The target is an endoplasmic reticulum-type signal peptidase from Bacillaceae. Its binding site combines a helix, a largely hydrophobic stretch of strands, and loops with exposed backbone.

Target sequence: MEERSLPVSGIKYLLQKQGWVDLPSVGVSMYPLIQEGDICRFIPLGSEEVRKGEVVLFVSNQGQLIGHRYFDNFVENGVLYYVCKGDTNFSVDSPVKKSQLIGKLAYIKKEKFQLNSKDFIARLWGGIVLTFPSLPRGCKKYLDLRTRLRK

Starting minibinder, 69 residues: QSIFFVKFVKKGEKKLKNPNGKEYYARYYRRNNLVLAVLYDSKGVPIFVAPGKSEKEVEAEIRKFIEKQ

The two are predicted to dock like this:
């Protein structure tokens, strides 16, 4: 038994059953708002439509859990697709069907405080990223440089 | 490509009991310095997910949860 994938279906079930799940952030795709090691609380999607700028939790076509920002949507052959992207990524994700969306970000638990997705700062950053997608990529370039200089 | 919840690798599985003798099992997953456990009841139903920075920290959270069951 060399490797087994994270139990995505179990996490999806638990999210629906208890109404939340806490997952650790890995990587830098949502830097600087969400940093590696932050604990993200996700909640189920409600009856309301997902709003542009919100961070959604979805299951990719390869079966991985991904938490990325929702930017736009389109309809193809009667099917609604969501366009999502990591803040620091150049490319959007493969289009996401409604059935792949399993939750949305409610809170980011940082070492000393918690950032609510509804807080002004989080909403402002979302709007900035929607308007200027190169900005978080610039933040990541700074992070990469800082890391090299500490060596 | 940076993926927010990149694959965790299963590290192990451990059977646990609460003070009343009810059995549970925890599957531990690791990615770099991050640990995630999924707790299951005796019927294999997932009942809790605990993130943390070490297996010890995560197991402590798991044991707190099953104590209250």
């Amino acid at each position: 038994m060399e490797e087994r994938s994270l139990p995505v279906s179990g996490i999806k079930y638990l999210l629906q059953k208890q109404g939340w799940v806490d997952l650790p952030s890995v990587g830098v795709s949502m830097y600087p708002l969400i940093q590696e090691g932050d604990i993200c609380r996700f909640i189920p999607l409600g009856s309301e439509e997902v709003r542009k700028g919100e961070v959604v939790l979805f299951v990719s076509n390869q079966g991985q859990l991904i938490g990325h920002r929702y930017f736009d949507n389109f309809v193809e052959n009667g099917v609604l697709y969501y366009v999502c992207k990591g803040d620091t990524n150049f490319s959007v994700d493969s289009p996401v069907k409604k059935s792949q969306l399993i939750g949305k970000l409610a809170y980011i638990k940082k070492e000393k405080f918690q950032l609510n997705s509804k807080d002004f700062i989080a909403r402002l950053w979302g709007g900035i990223v929607l308007t200027f997608p190169s900005l978080p990529r610039g933040c990541k370039k700074y992070l990469d440089l800082r890391t090299r200089l500490r060596k | 490509q940076s993926i927010f919840f990149v694959k965790f690798v299963k590290k192990g599985e451990k059977k646990l009991k609460n003070p009343n003798g009810k059995e549970y099992y925890a599957r531990y997953y690791r990615r770099n310095n991050l640990v995630l456990a999924v707790l299951y009841d005796s019927k294999g139903v997932p009942i809790f997910v605990a993130p943390g920075k070490s297996e010890k920290e995560v197991e402590a959270e798991i044991r707190k949860f099953i104590e209250k069951q």

All structures and binding effects here are computed, and would need experiments to confirm them. Each mutant is made from the current lead, the best binder so far.

## Mutant 1

Q: I'm tempted to drop K7→L, Y29→M, L36→G and Y40→F. Binder Y29 and L36 rest on target L6, Y29 and (faintly) Y40 meet target P7, and K7 has no stable partner. Would I miss a better binder?

A: No, drop them; predicted binding declines. No reliable pose emerges, so contacts cannot explain it. Glycine may destabilise its strand, but that mutation is not isolated.

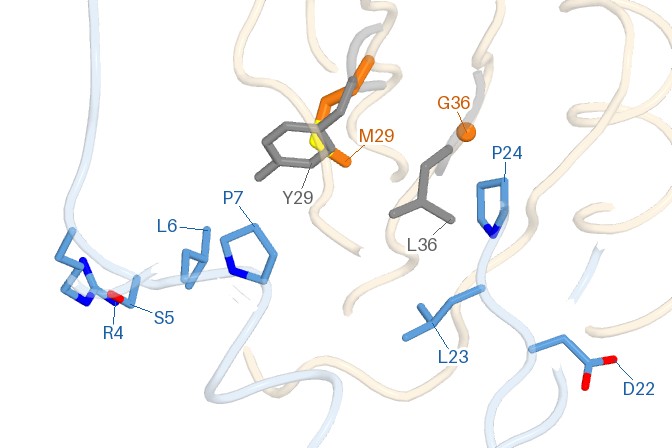
Y29→M and L36→G near target L6, P7 and P24, with old side chains gray, new ones orange and target residues blue. These views use one predicted model apiece and draw its polar contacts as dashes; the discussion ignores those that don't recur across predictions.

## Mutant 2

Q: Binder V9, on the first strand, grazes target R4. Is V9→K deleterious?

A: No, it is predicted to be neutral. Lysine also only grazes R4, and the lead stands.

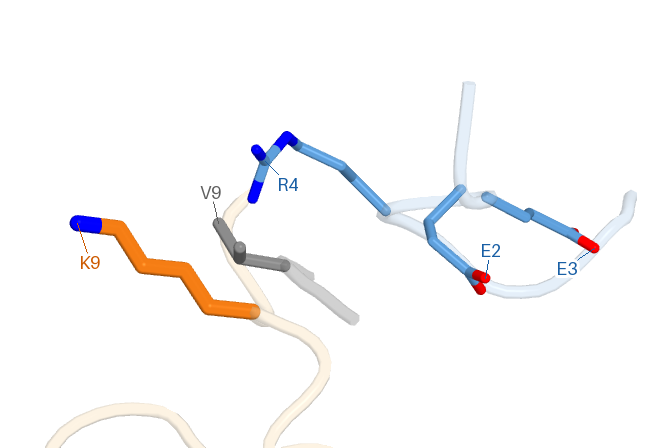
V9→K beside target E2, E3 and R4.

## Mutant 3

Q: In the binder's opening loop, F4 lies against target S25, I34, C40, F42, I66 and G67, while K7 holds nothing steadily. True or false: F4→D with K7→S strengthens binding.

A: True, predicted binding improves, and both carry forward. Binder D4 hydrogen-bonds to target S29 and pairs backbones with V26. Binder S7 stays unengaged, and Y29 gains target S5. Polar bonds may suit this loop position better than a ring, though neither mutation is tested alone.

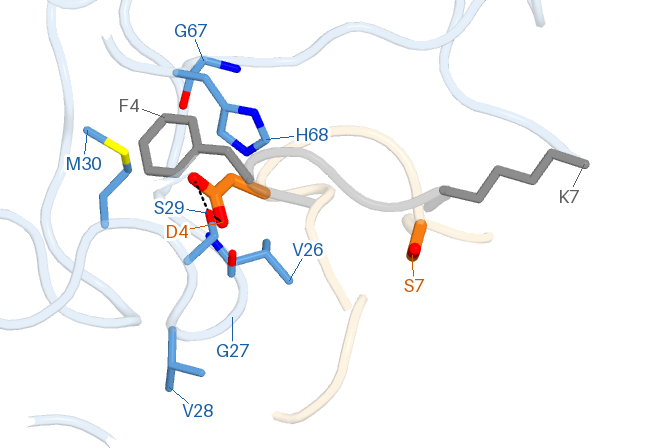
F4→D and K7→S with target V26 and S29.

## Mutant 4

Q: Binder V9 still skims target R4. Characterise the effect of V9→K on this lead.

A: Neutral: computed binding is unaltered, so valine stays. Lysine finds no lasting partner. Binder Q1 and I3 gain contacts with target S29 and S25 respectively, without evident benefit.

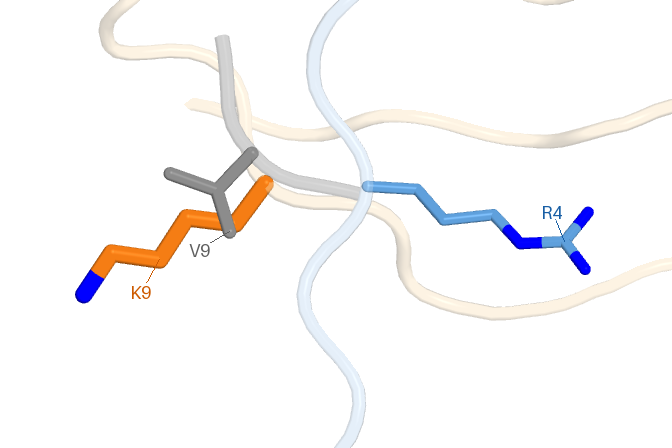
V9→K beside target R4.

## Mutant 5

Q: Binder loop residue I3 brushes target V26, Q64, L65 and I66. Would dropping I3→N mean missing a better binder?

A: No, it is expected to bind about the same, and is set aside. Asparagine makes no stable contact here, and isoleucine probably has little to lose.

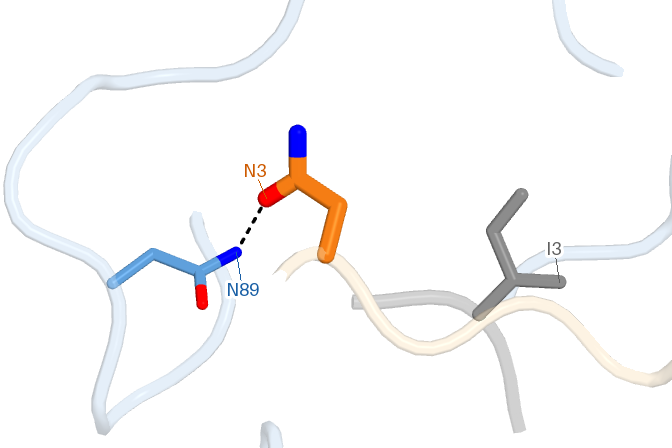
I3→N near target N89, with the old binder overlaid on the new pose.

## Mutant 6

Q: Binder F8 leans from its loop onto target P24 and V26, and V9 grazes target R4. Is F8→V with V9→A deleterious?

A: No, the pair is modelled as neutral and is not kept. Binder V8 only skims target R4 and S5, while A9 settles against target E3, possibly offsetting the lost ring.

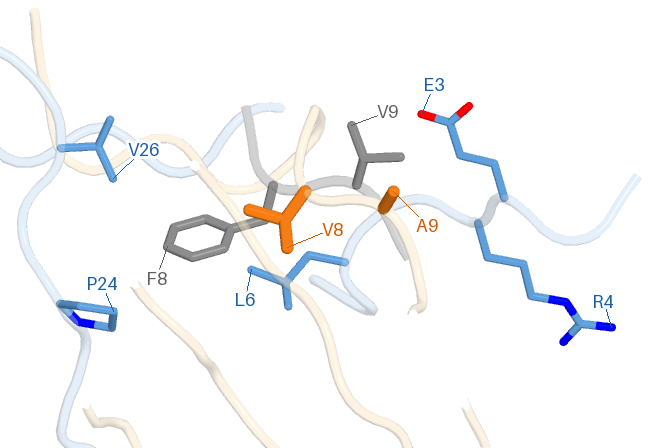
F8→V and V9→A with target E3, R4, P24 and V26.

## Mutant 7

Q: Binder loop residue N33 has no regular target partner. True or false: N33→K strengthens binding.

A: False; predicted binding is essentially unchanged. Lysine is equally unengaged, and asparagine stays.

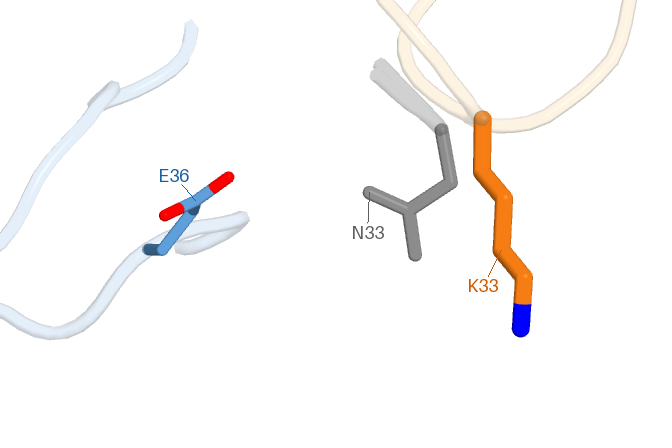
N33→K near target E36.

## Mutant 8

Q: Binder L36, on the third strand, sits against target L6, L23 and P24. Characterise the effect of L36→V.

A: Favourable: predicted binding improves, making this the current lead. Valine keeps target L6 and P24 but gives up L23. Its β-branched shape favours strands and may fit this hydrophobic patch more comfortably.

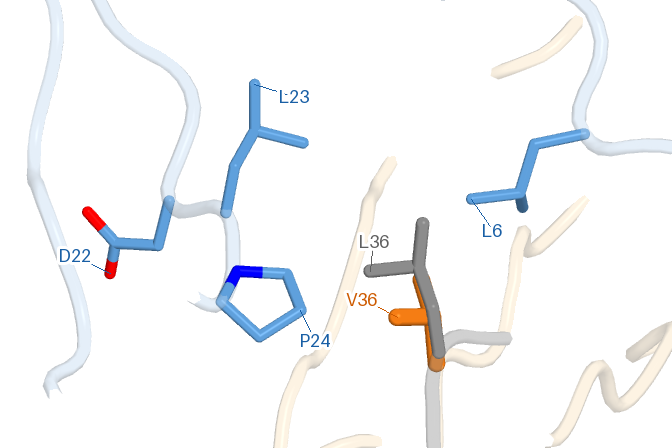
L36→V against target L6, L23 and P24.

## Mutant 9

Q: Binder loop residue K53 forms a salt bridge with target E111. If I drop K53→R, do I miss a better binder?

A: No, modelled binding is about the same, so lysine stays. Arginine merely brushes target G37, D38 and E111, suggesting the bridge contributes little.

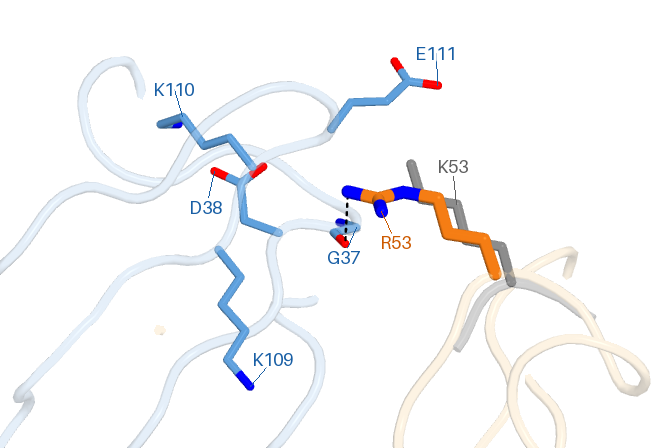
K53→R near target G37, D38 and E111.

## Mutant 10

Q: The backbone of binder Q1 hydrogen-bonds to target S29. Is Q1→R deleterious?

A: No, the prediction is neutral, and the lead stands. Arginine loses that bond and grazes target N89; a mobile chain end may tolerate either arrangement.

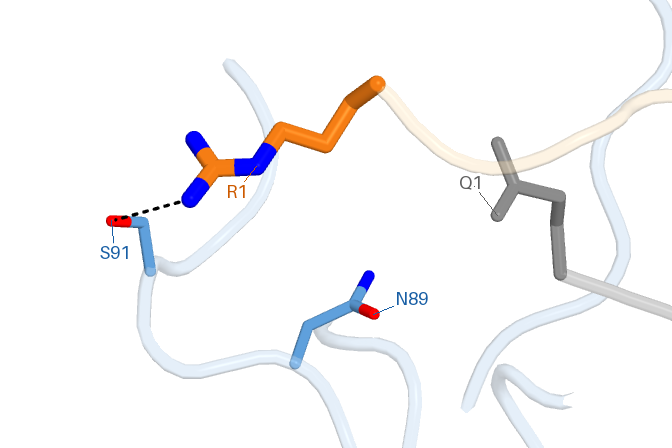
Q1→R near target N89 and S91, with the old binder overlaid on the new pose.

## Mutant 11

Q: Binder S2 hydrogen-bonds with target S25, V26 and G67. On the binder's strands, K10 pairs backbones with target R4, V38 rests on target P7, and I47 skims target L14 and Q18. True or false: S2→N, K10→Y, V38→M and I47→V together strengthen binding.

A: True, computed binding improves, and all four carry forward. Binder N2 hydrogen-bonds to target H68 and N89, and M38 spans target L6, P7 and G10. Binder Y10 and V47 keep their predecessors' contacts. The binder's backbone at Q1 and I3 gains bonds to the target's V28–S29 loop, while binder F8 loses target L6. A reseated opening loop and methionine's reach may both help, but their shares cannot be separated.

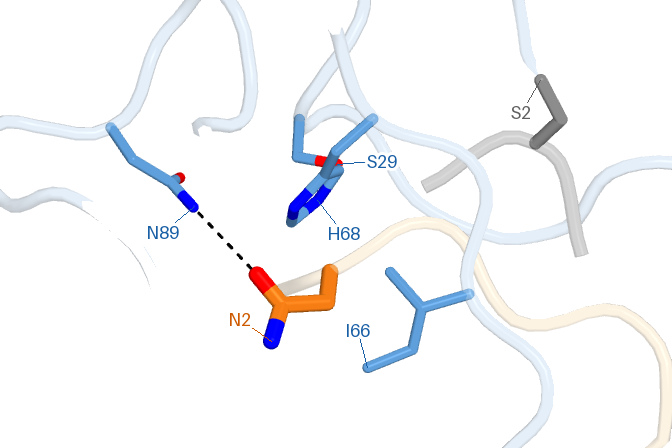
S2→N with target S29, H68 and N89, with the old binder overlaid on the new pose.

## Mutant 12

Q: Binder F8 covers target P24 and V26, and V49, on the fourth strand, meets target L14 and V21. Characterise the effect of F8→L with V49→Y.

A: Unfavourable: predicted binding suffers greatly, and the pair is discarded. Binder L8 makes only glancing contacts. Y49 reaches target L6, V21 and L23 and bonds to D22's backbone, while binder M38 shifts from target P7 to L14 and binder Q1 loses target V28. Tyrosine may crowd the interface, though the lost phenylalanine could also matter.

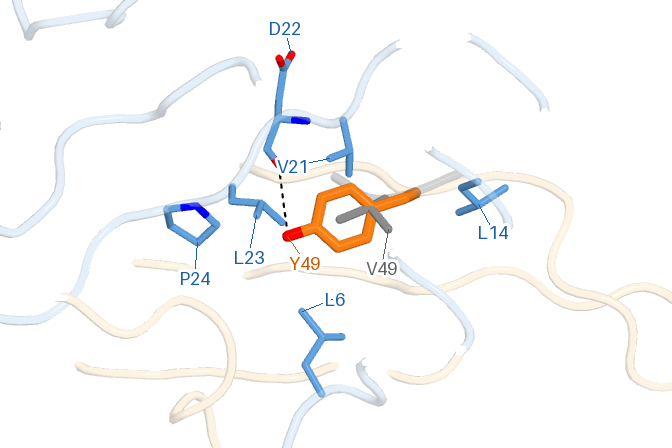
V49→Y among target L6, L14, V21, D22 and L23.

## Mutant 13

Q: I'm tempted to drop Q1→Y, D4→Y, L34→Y and F48→E. Binder Q1 pairs backbones with target V28 and S29, as D4 does with target V26. On the binder's strands, L34 covers target G37, and F48 grazes target L14 and W20. Would I miss a better binder?

A: No, drop them; modelled binding declines sharply. Binder Y1 loses the backbone pairing, and binder V6 loses its backbone bond to target L6. Y4 keeps target V26, Y34 adds target E36, and E48 hydrogen-bonds to target Q18. The lost backbone bonds plausibly outweigh these gains, though no single mutation can be blamed.

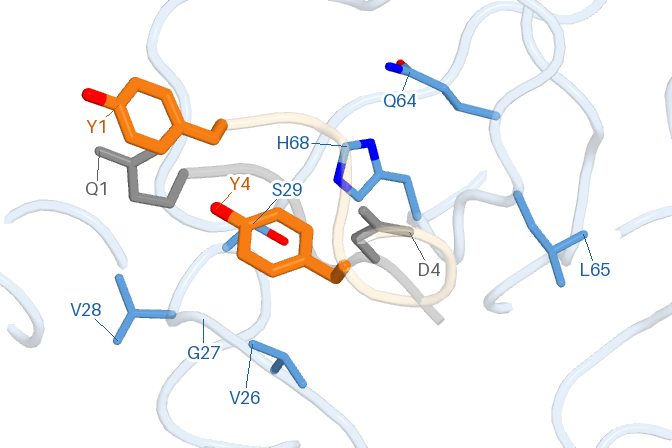
D4→Y and Q1→Y near target V26, V28, S29 and H68.

## Mutant 14

Q: Binder I3 now lies against target G27, M30 and I34, with its backbone bonded to S29. Is I3→N deleterious?

A: No; it is predicted to be advantageous and joins the lead. Asparagine hydrogen-bonds to target S25 and S29 and the backbones of G27, S29 and M30, and its own backbone pairs with G67. Binder V6 also gains target Q64. This mutation is neutral in mutant 5, so the intervening changes probably bring the amide within reach of polar partners.

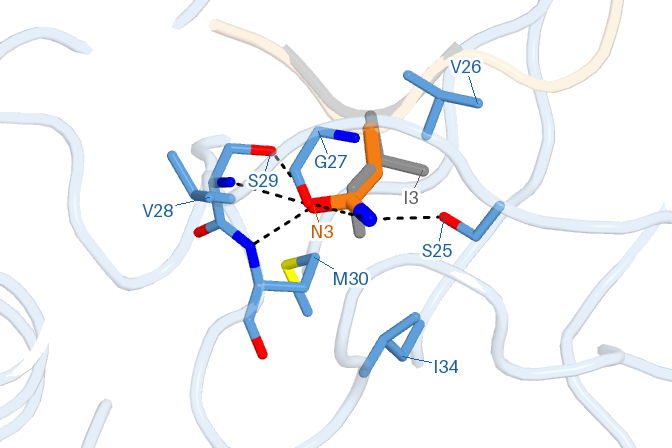
I3→N among target S25, G27, S29 and M30.

## Mutant 15

Q: Binder V9 remains at the edge of target R4. True or false: V9→K strengthens binding in this lead.

A: False; computed binding is essentially unchanged, and valine stays. Lysine only brushes target E3 and R4, forming no salt bridge.

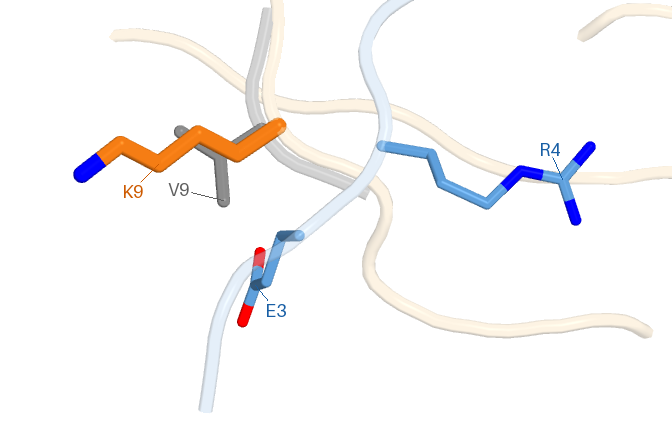
V9→K beside target E3 and R4.

## Mutant 16

Q: Binder Q1 bonds to target V28 and S29, Y29 rests on target S5 and L6, N32 hydrogen-bonds to target E36, and P46 meets the target helix at G10, Y13 and L14. Characterise the combined effect of Q1→K, Y29→V, N32→F and P46→M.

A: Unfavourable: predicted binding falls steeply, and none is kept. Binder K1 disengages, V29 and F32 make only faint contact, and M46 trades target Y13 for P7. Binder N2 also loses target I66 and H68. New bonds from binder D4 and F8 apparently cannot compensate, and the responsible mutation is unknown.

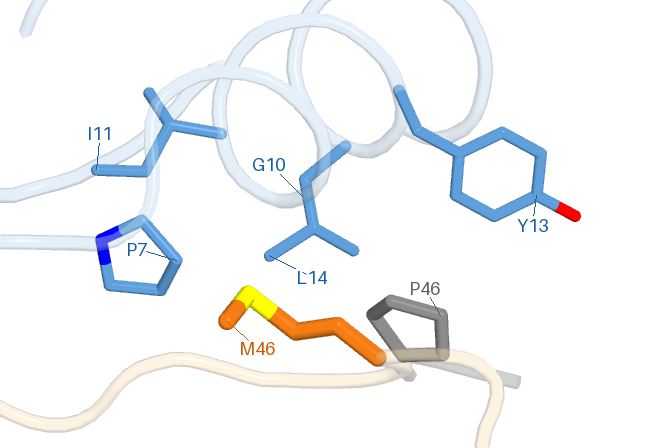
P46→M beside target P7, G10, Y13 and L14.

## Mutant 17

Q: Binder N33 still lacks a stable target contact. Would dropping N33→K mean missing a better binder?

A: No, it is expected to bind about the same, and the lead stands. Lysine finds no partner either, probably because this position lies outside the interface.

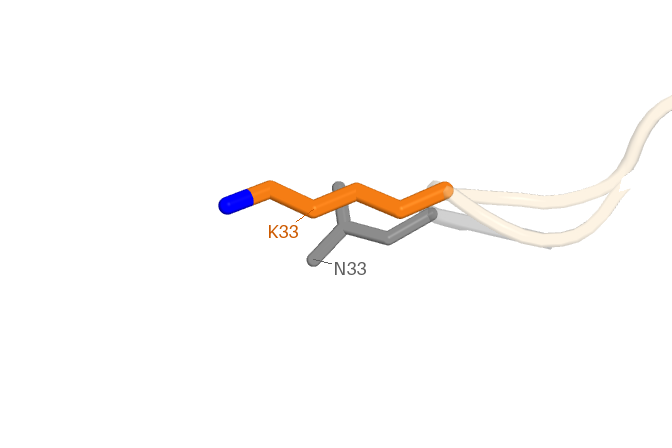
N33→K, with no target residue close enough to draw.

## What the target wants

The best design is mutant 14, predicted to bind far better than the start. It carries S2→N, I3→N, F4→D, K7→S, K10→Y, L36→V, V38→M and I47→V.

Final sequence: QNNDFVSFVYKGEKKLKNPNGKEYYARYYRRNNLVVAMLYDSKGVPVFVAPGKSEKEVEAEIRKFIEKQ

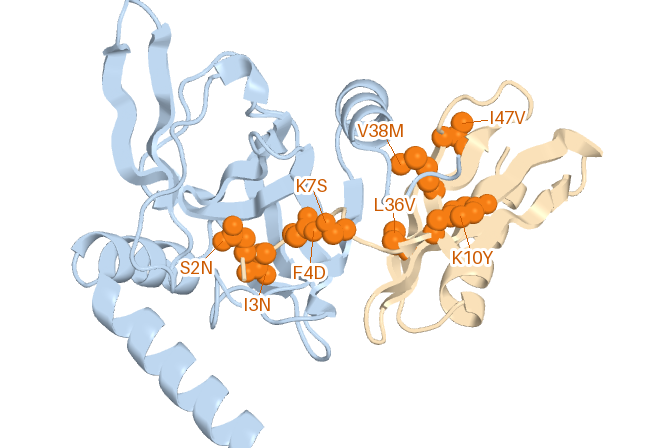
The final complex, with the target pale blue, the binder pale orange and side chains that differ from the start as orange spheres.

The predictions favour a polar opening loop on the binder. Its Q1 and D4 pair backbones with the target's V26–S29 loop, its N2 reaches target H68 and N89, and its N3 bonds around target S29. Beside them, binder F5 fills the hydrophobic patch around target C40, F42 and I66 that F4 touches at the start, while binder V6 and Y10 pair backbones with target L6 and R4.

Elsewhere they favour well-fitted hydrophobic binder side chains: compact V36 and V49 against target L6, P24, L14 and V21, Y29 on target L6, M38 and P46 along the target helix, and P51 on its strands.

Lysine at binder positions 9 or 33 and arginine at 53 bring no predicted gain. Avoid combinations that break the opening loop's backbone bonds, a feature of every large predicted loss. Treat glycine at 36 and a bulky ring at 49 with caution, although each appears only alongside other mutations.